# Designing a minibinder against a DUF2267 domain-containing protein

The surface that this binder covered lay mostly near the C-terminus of its target, a DUF2267 domain-containing protein from Actinomycetota. Helical segments there offered a hydrophobic patch bordered by acidic side chains, and next to them ran a proline-rich loop. All structures and binding effects described here were predicted by computation, and none was measured at the bench.

Target sequence: MRYQELLDEVRRAGVPEPVEVTVSAVLTALGEELPSGTAGYLAPNLPTEVGSRVRRRRPSDDEGAHMDRSRFLYRVAQRGGCEPDEAGERVRTVLTAVAHGVPDAVMVDVAVAVPEDLLDLIPAPPGRI

Starting binder, 94 residues: SYREYLKRIVELAGDSARERLEEVLELIEKFEVRSEEEAREFLVELFLLLIKIQKESGLSPEDEEEFQRIMWRILREVARENEEALERRRREEQ

The binder met this surface with its third and fourth helices. Helix 3 stretched from R40, beside target D109, through F47 to K55, at the target's loop. Helix 4 presented W72, R73, R76 and A79 to the region around target V112, E116 and L119. Each step mutated the current lead, meaning the best design up to that point, and was judged against it.

## 1. L48K + L75F

The L48K + L75F variant was predicted to engage the target far less strongly than the starting design did. On helix 3, L48 had rested against target G127, whereas lysine lay against target I129. On helix 4, L75 had only grazed target V112, and phenylalanine reached target V108. Binder F47 and Q68 also gained contacts, so the contacts did not explain the decline, and neither mutation could be singled out. The pair was discarded.

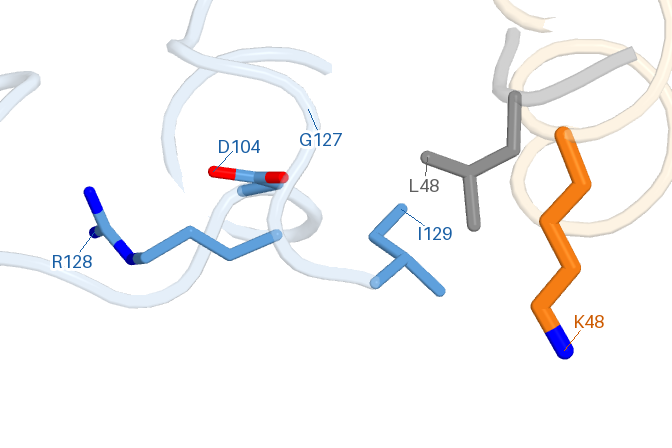
L48K near target D104, G127, R128 and I129, with the old side chain in gray, the new one in orange and target residues in blue. The close-ups each come from a single predicted structure, whose polar contacts are dashed; the discussion ignores those that don't recur across predictions.

## 2. R40Y + K55L

In the R40Y + K55L variant, the modelled interaction was greatly weakened. Binder R40 had leaned on target Y41 and formed a salt bridge with D109, while tyrosine met target A105 instead. Further along helix 3, K55 had hydrogen-bonded to the backbone of target P126, which a leucine side chain cannot do. Either mutation might have been responsible, and neither was kept.

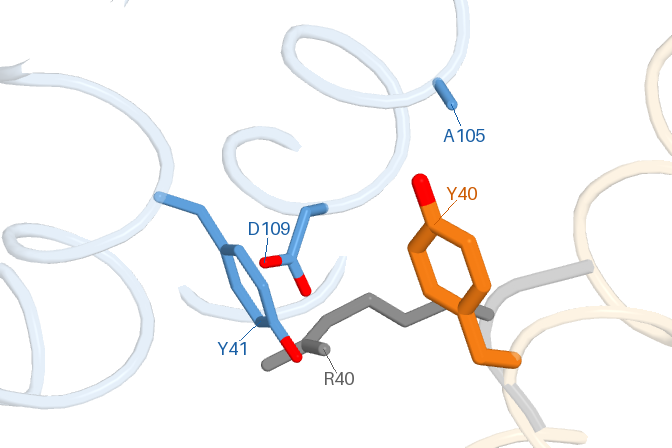
R40Y with target Y41, A105 and D109.

## 3. R73H + R76E

R73H + R76E gave a much worse predicted binder, which could not be placed reliably on the target. Binder R73 had paired with target E116, and R76 had hydrogen-bonded to the target backbone at A111, V112 and V114. Glutamate cannot donate such bonds and may have been repelled by E116, although the old contacts were the only basis for this inference. The starting design remained the current lead.

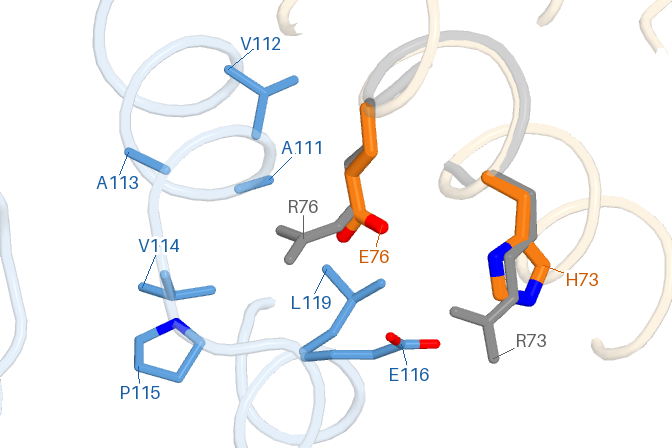
R73H + R76E laid onto the earlier design's pose, with target A111 through E116 and L119.

## 4. L43I + F47H

Helix 3 next received L43I + F47H, and the computed outcome for binding was a decline. Position 43 skimmed target V108 and V112 with either side chain. F47, however, had spanned target V108, P125 and G127, and histidine retained only V108. Binder L48 also lost touch with G127. The smaller, more polar ring probably bridged helix and loop less well, though it was not tested alone. Both mutations were dropped.

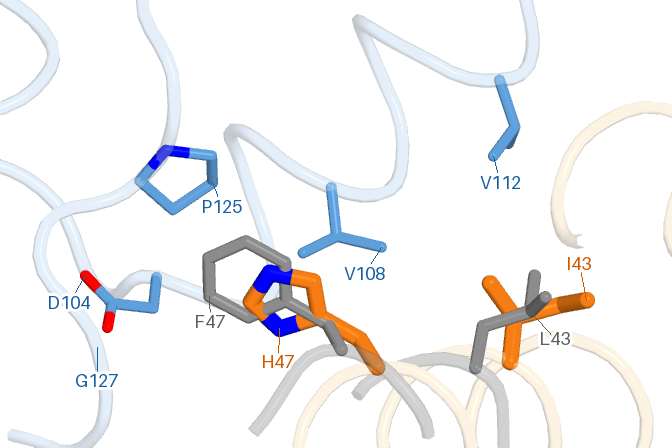
L43I + F47H with target D104, V108, V112, P125 and G127.

## 5. K55E

Engineered into the current lead, K55E loosened predicted binding and was rejected. The lysine's hydrogen bond to target P126 disappeared, and glutamate found no lasting partner. A backbone carbonyl carries a partial negative charge, so this part of the loop plausibly preferred a positively charged donor to an acid.

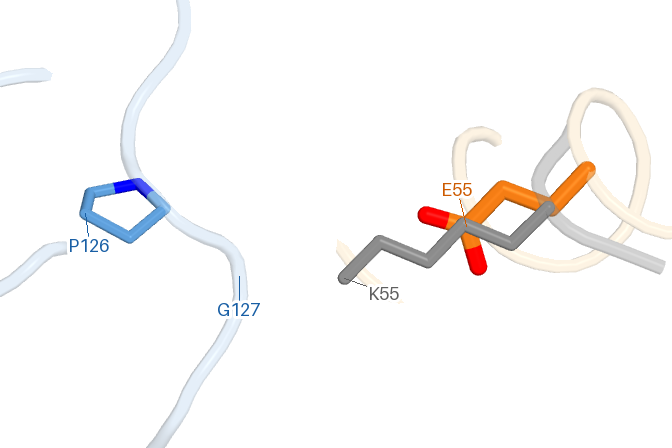
K55E with target P126 and G127.

## 6. L27K

Predicted affinity after L27K was essentially unchanged. Position 27 lay on binder helix 2, and neither leucine nor lysine made persistent contact with the target, which probably explained why such different chemistry mattered so little. Leucine was retained.

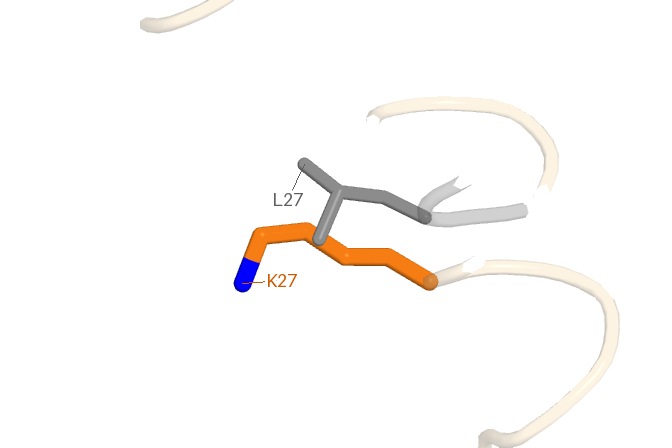
L27K, with no target residue near enough to draw.

## 7. Q68N + W72L

The Q68N + W72L variant was predicted to engage the target more strongly than the current lead did. On helix 4, Q68 had only brushed target A124, and the shorter asparagine settled against it. W72 had covered target V108, A111, L119 and P125, whereas leucine touched L119 and A124.

Elsewhere, binder F47 reached target D104, R73 reached target L119, and R76 formed a salt bridge with target E116, although L48 left target G127. Removing the bulky indole may have let neighboring side chains seat better, but the credit belonged to the pair. This variant became the current lead.

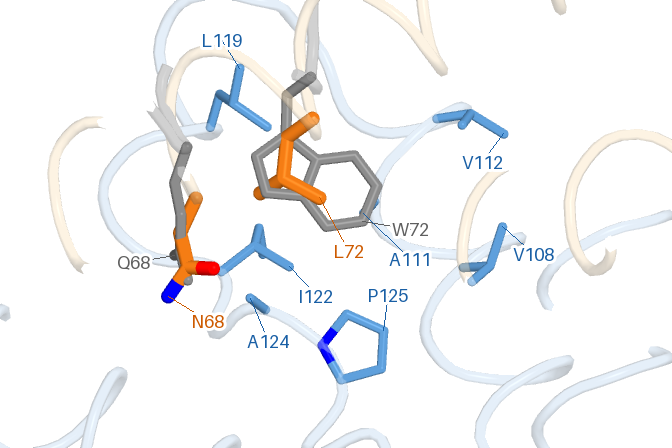
Q68N + W72L with target residues including V108, A111, L119, A124 and P125.

## 8. L75F + R76D

In the L75F + R76D variant, the computed interaction was severely weakened, and the binder sat differently on the target. R76 had bonded to the backbone of target A111 and V114, lain across V112 and L119, and paired with E116. Aspartate sustained none of this. Binder position 75, formerly at the fringe of target V108 and V112, now met P125. A short acid near E116 was a likely liability, though L75F could also have contributed. Neither was adopted.

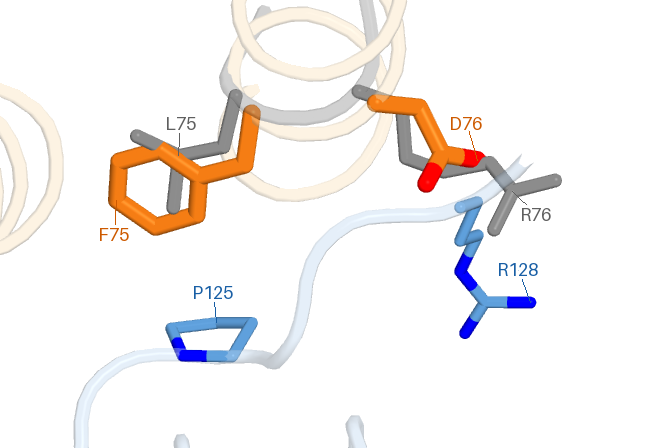
L75F + R76D, with the old binder laid onto the new pose, near target P125 and R128.

## 9. S1G

S1G brought no appreciable change in predicted binding. The binder's first residue sat in a loop and had no stable contact with the target as either serine or glycine, so there was apparently little to gain or lose. Serine stayed.

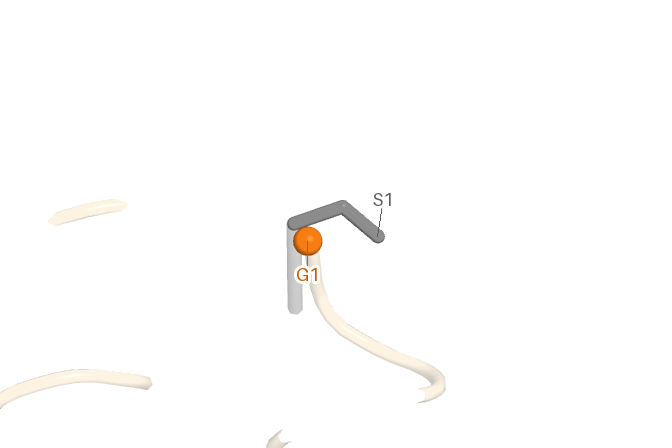
S1G, with no target residue within drawing range.

## 10. R76H

The mutation R76H was made in helix 4, and the predicted outcome for binding was an improvement. Histidine gave up arginine's salt bridge to target E116 and its hydrogen bond to the A111 backbone. It kept the bond to the V114 backbone and nestled against V112, E116 and L119. One turn along, binder R80 gained a hydrogen bond to the backbone of target V112.

A compact ring able to donate a hydrogen bond seemed to suit this partly polar, partly hydrophobic site, perhaps also leaving room for R80. R76H joined Q68N + W72L in the current lead.

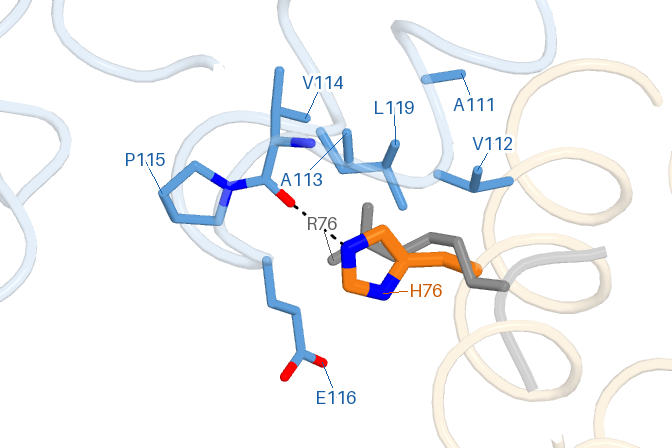
R76H with target A111 through E116 and L119.

## 11. L72K + R80Y

Introduced into the current lead, L72K + R80Y sharply loosened modelled binding. Lysine at 72 stayed against target L119 and hydrogen-bonded to the backbone of L119 and I122, but it lost A124 and came close to the like charge of target R92. Tyrosine at 80 forfeited the bond to target V112. Repulsion, the cost of burying a charge, or that lost bond may have outweighed the new hydrogen bonds. The pair was set aside.

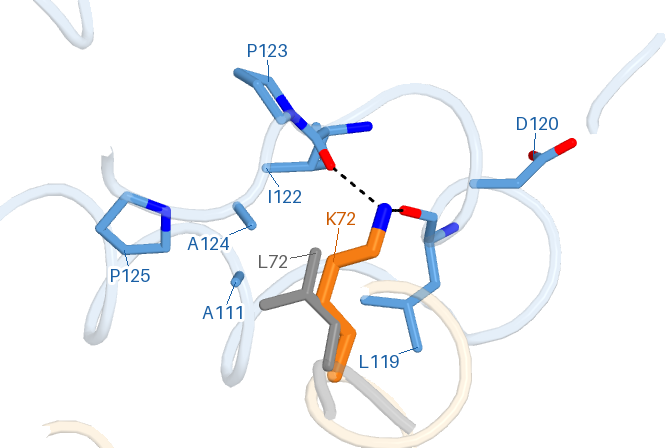
L72K with target A111, L119, D120 and I122 through P125.

## 12. R73Q

Computed affinity after R73Q was about the same. In the current lead, R73 formed salt bridges with target E116 and D120 and lay against L119. Glutamine only grazed L119, while binder R40 gained a hydrogen bond to target Y41. The salt bridges apparently added little net benefit, as often happens where water competes for charged groups. The mutation was not carried forward.

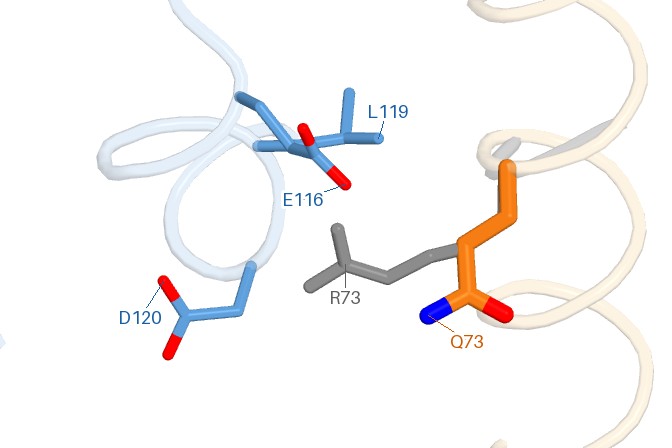
R73Q with target E116, L119 and D120.

## 13. R40A + F47I

The R40A + F47I variant was predicted to engage the target much less strongly than the current lead did. Alanine at 40 no longer reached target Y41 or D109. Isoleucine at 47 kept target P125 but lost D104, V108 and G127, and binder R80 released the target backbone.

New contacts from binder V44 and L75 to target V108, and from L48 to target G127, did not compensate. As in step 4, losing the phenyl ring was a plausible cause, though not an isolated one. Both mutations were discarded.

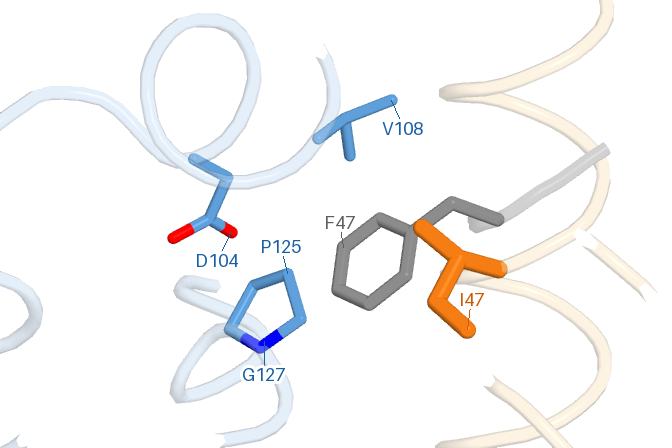
F47I with target D104, V108, P125 and G127.

## 14. K55R

In the K55R variant, the predicted interaction was preserved. Lysine had bonded to the backbone of target P126 and rested on G127, while arginine hydrogen-bonded to the backbone of both. Read alongside K55E, this suggested that either positively charged donor could serve the loop. The current lead kept lysine.

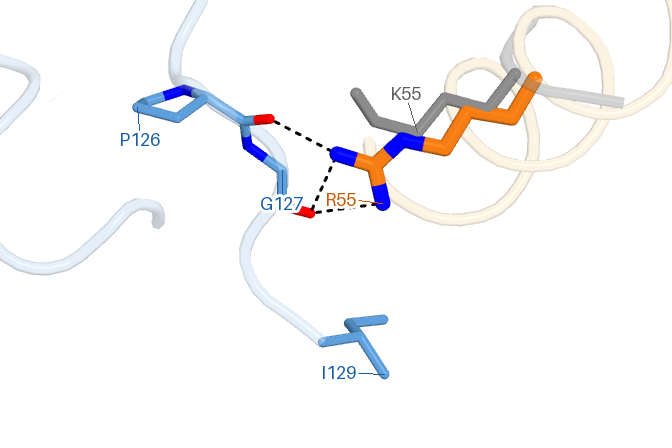
K55R with target P126, G127 and I129.

## 15. R73K + A79K

R73K + A79K produced a far worse binder in the prediction. Despite its charge, lysine at 73 lost the salt bridges to target E116 and D120 and scarcely reached L119. Lysine at 79 touched target V112 as alanine had, but binder R80 lost its bond to that residue, and R40 slipped off target Y41. Since R73Q had been tolerated, suspicion fell on placing a long, charged side chain against V112, although A79K was never tested alone. The pair was rejected.

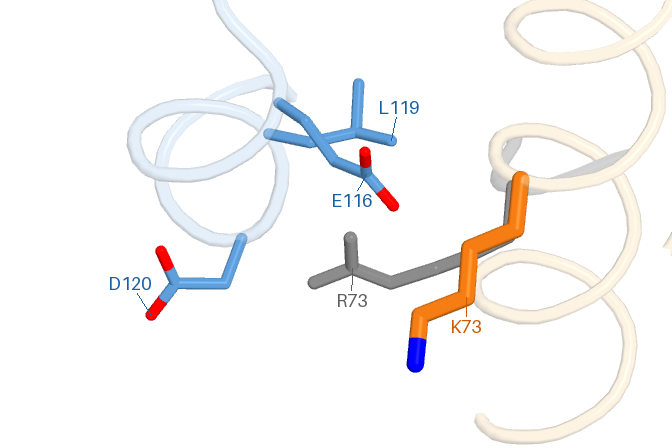
R73K with target E116, L119 and D120.

## 16. F47Y + K52E

Helix 3 was given F47Y + K52E, and the computed outcome for binding was no real change. Tyrosine maintained the ring's contacts with target D104, V108 and P125, and made hydrogen bonds to D104 and the G127 backbone. Binder K52 had only skirted target I129, and glutamate had no regular contact. The new bonds may merely have repaid the cost of stripping water from the hydroxyl, or the mutations may have offset each other. Neither was kept.

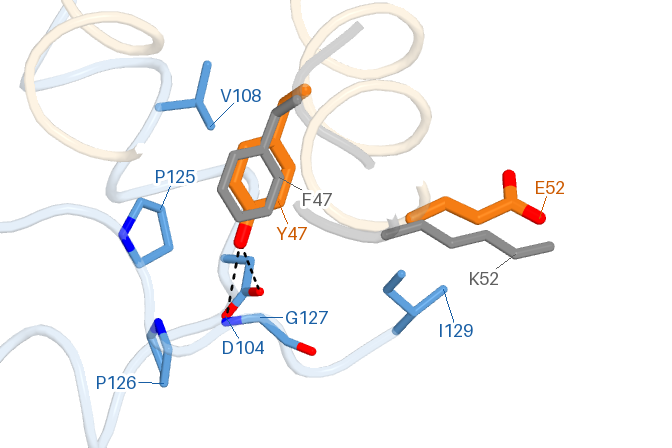
F47Y + K52E with target D104, V108, P125, P126, G127 and I129.

## 17. F47K + L72K

Built into the current lead, F47K + L72K drastically loosened predicted binding and left the binder's placement uncertain. F47 had covered target V108 and P125 among others, and L72 had lain against target L119 and A124. Lysines at both positions presumably asked this nonpolar surface to bury charges it could not stabilize. The current lead stood.

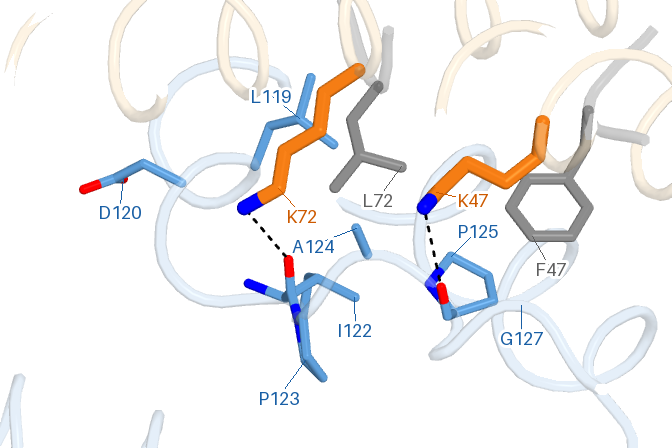
F47K + L72K with target L119, D120, I122 through P125 and G127.

## 18. N68I + H76M

Expected affinity after N68I + H76M was greatly reduced. Isoleucine at 68 still met target A124. Methionine at 76 stayed against target E116 and L119 but lost V112 and the hydrogen bond to the V114 backbone. Binder L43 and R80 also parted from target V112, and L72 from target A124. The pattern suggested that hydrophobic bulk could not replace a donor at 76, although N68I may have shared the blame. Both were dropped.

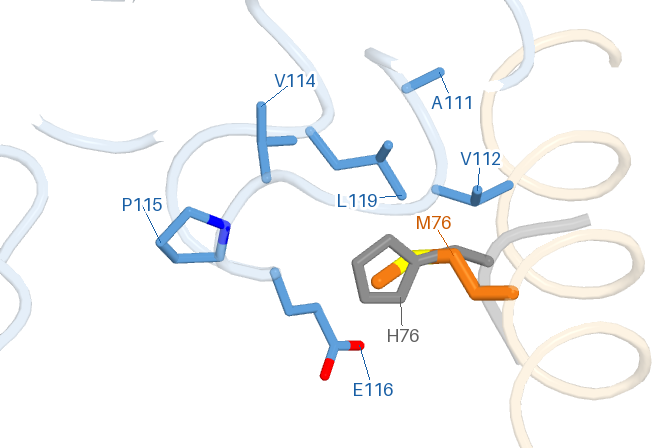
H76M with target A111, V112, V114, P115, E116 and L119.

## 19. R40Q

The R40Q variant was predicted to engage the target about as strongly as the current lead did. Glutamine lost arginine's contact with target Y41, and the salt bridge to D109 dwindled to a glancing touch. Those interactions therefore seemed dispensable, pointing toward K55L and F47I in steps 2 and 13, although tyrosine and alanine at 40 need not have behaved like glutamine. Arginine remained.

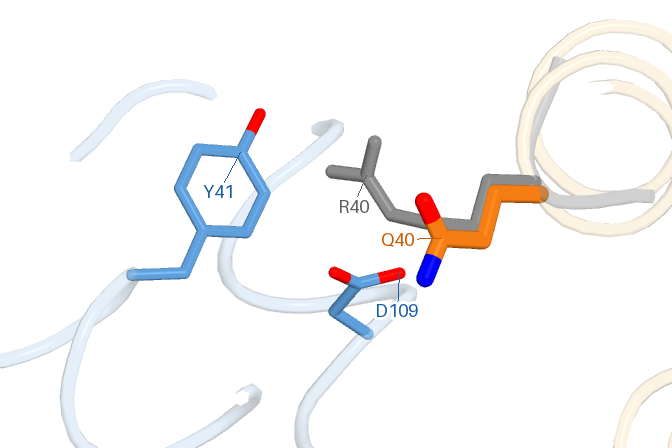
R40Q with target Y41 and D109.

## The resulting design

The best design overall carried Q68N + W72L + R76H, from steps 7 and 10. Its predicted binding was far better than that of the starting design, and its interface was modelled with confidence.

Final sequence: SYREYLKRIVELAGDSARERLEEVLELIEKFEVRSEEEAREFLVELFLLLIKIQKESGLSPEDEEEFNRIMLRILHEVARENEEALERRRREEQ

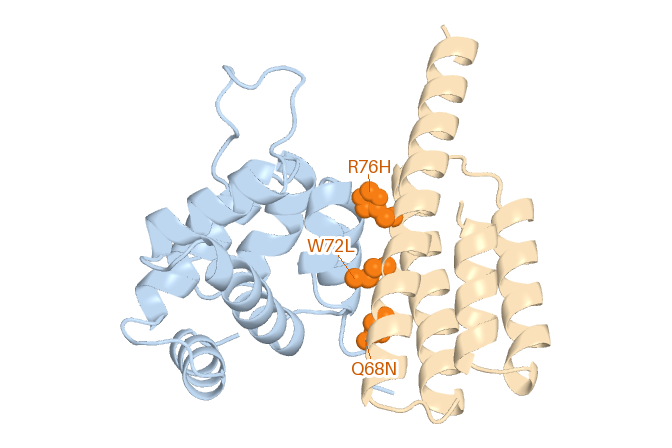
The whole final complex, with the target in pale blue, the binder in pale orange and side chains that differ from the start as orange spheres.

## What this target wants from a binder

On binder helix 3, the predictions favored a six-membered aromatic ring at 47, spanning target V108 and the loop at P125 and G127. Phenylalanine and tyrosine both served, whereas paired mutations that included histidine, isoleucine or lysine there fared worse. At 55 they favored lysine or arginine, donating to the backbone of target P126.

On helix 4, they favored asparagine at 68 together with leucine at 72, covering target A124 and L119. Position 76 did best with a hydrogen-bond donor for the target V114 backbone, and histidine surpassed arginine. The best design also held a small alanine at 79 against target V112, with R80 bonded to that residue's backbone. The salt bridges from binder positions 40 and 73 seemed less important, since each accepted glutamine.

The predictions argued against an acid at 55 and, on the less direct evidence of paired mutations, against leucine at 55, acids or methionine at 76, lysine at 48, 72 or 79, and phenylalanine at 75. Overall, they favored well-fitted nonpolar side chains over the target's hydrophobic patch, flanked by donors to its exposed backbone.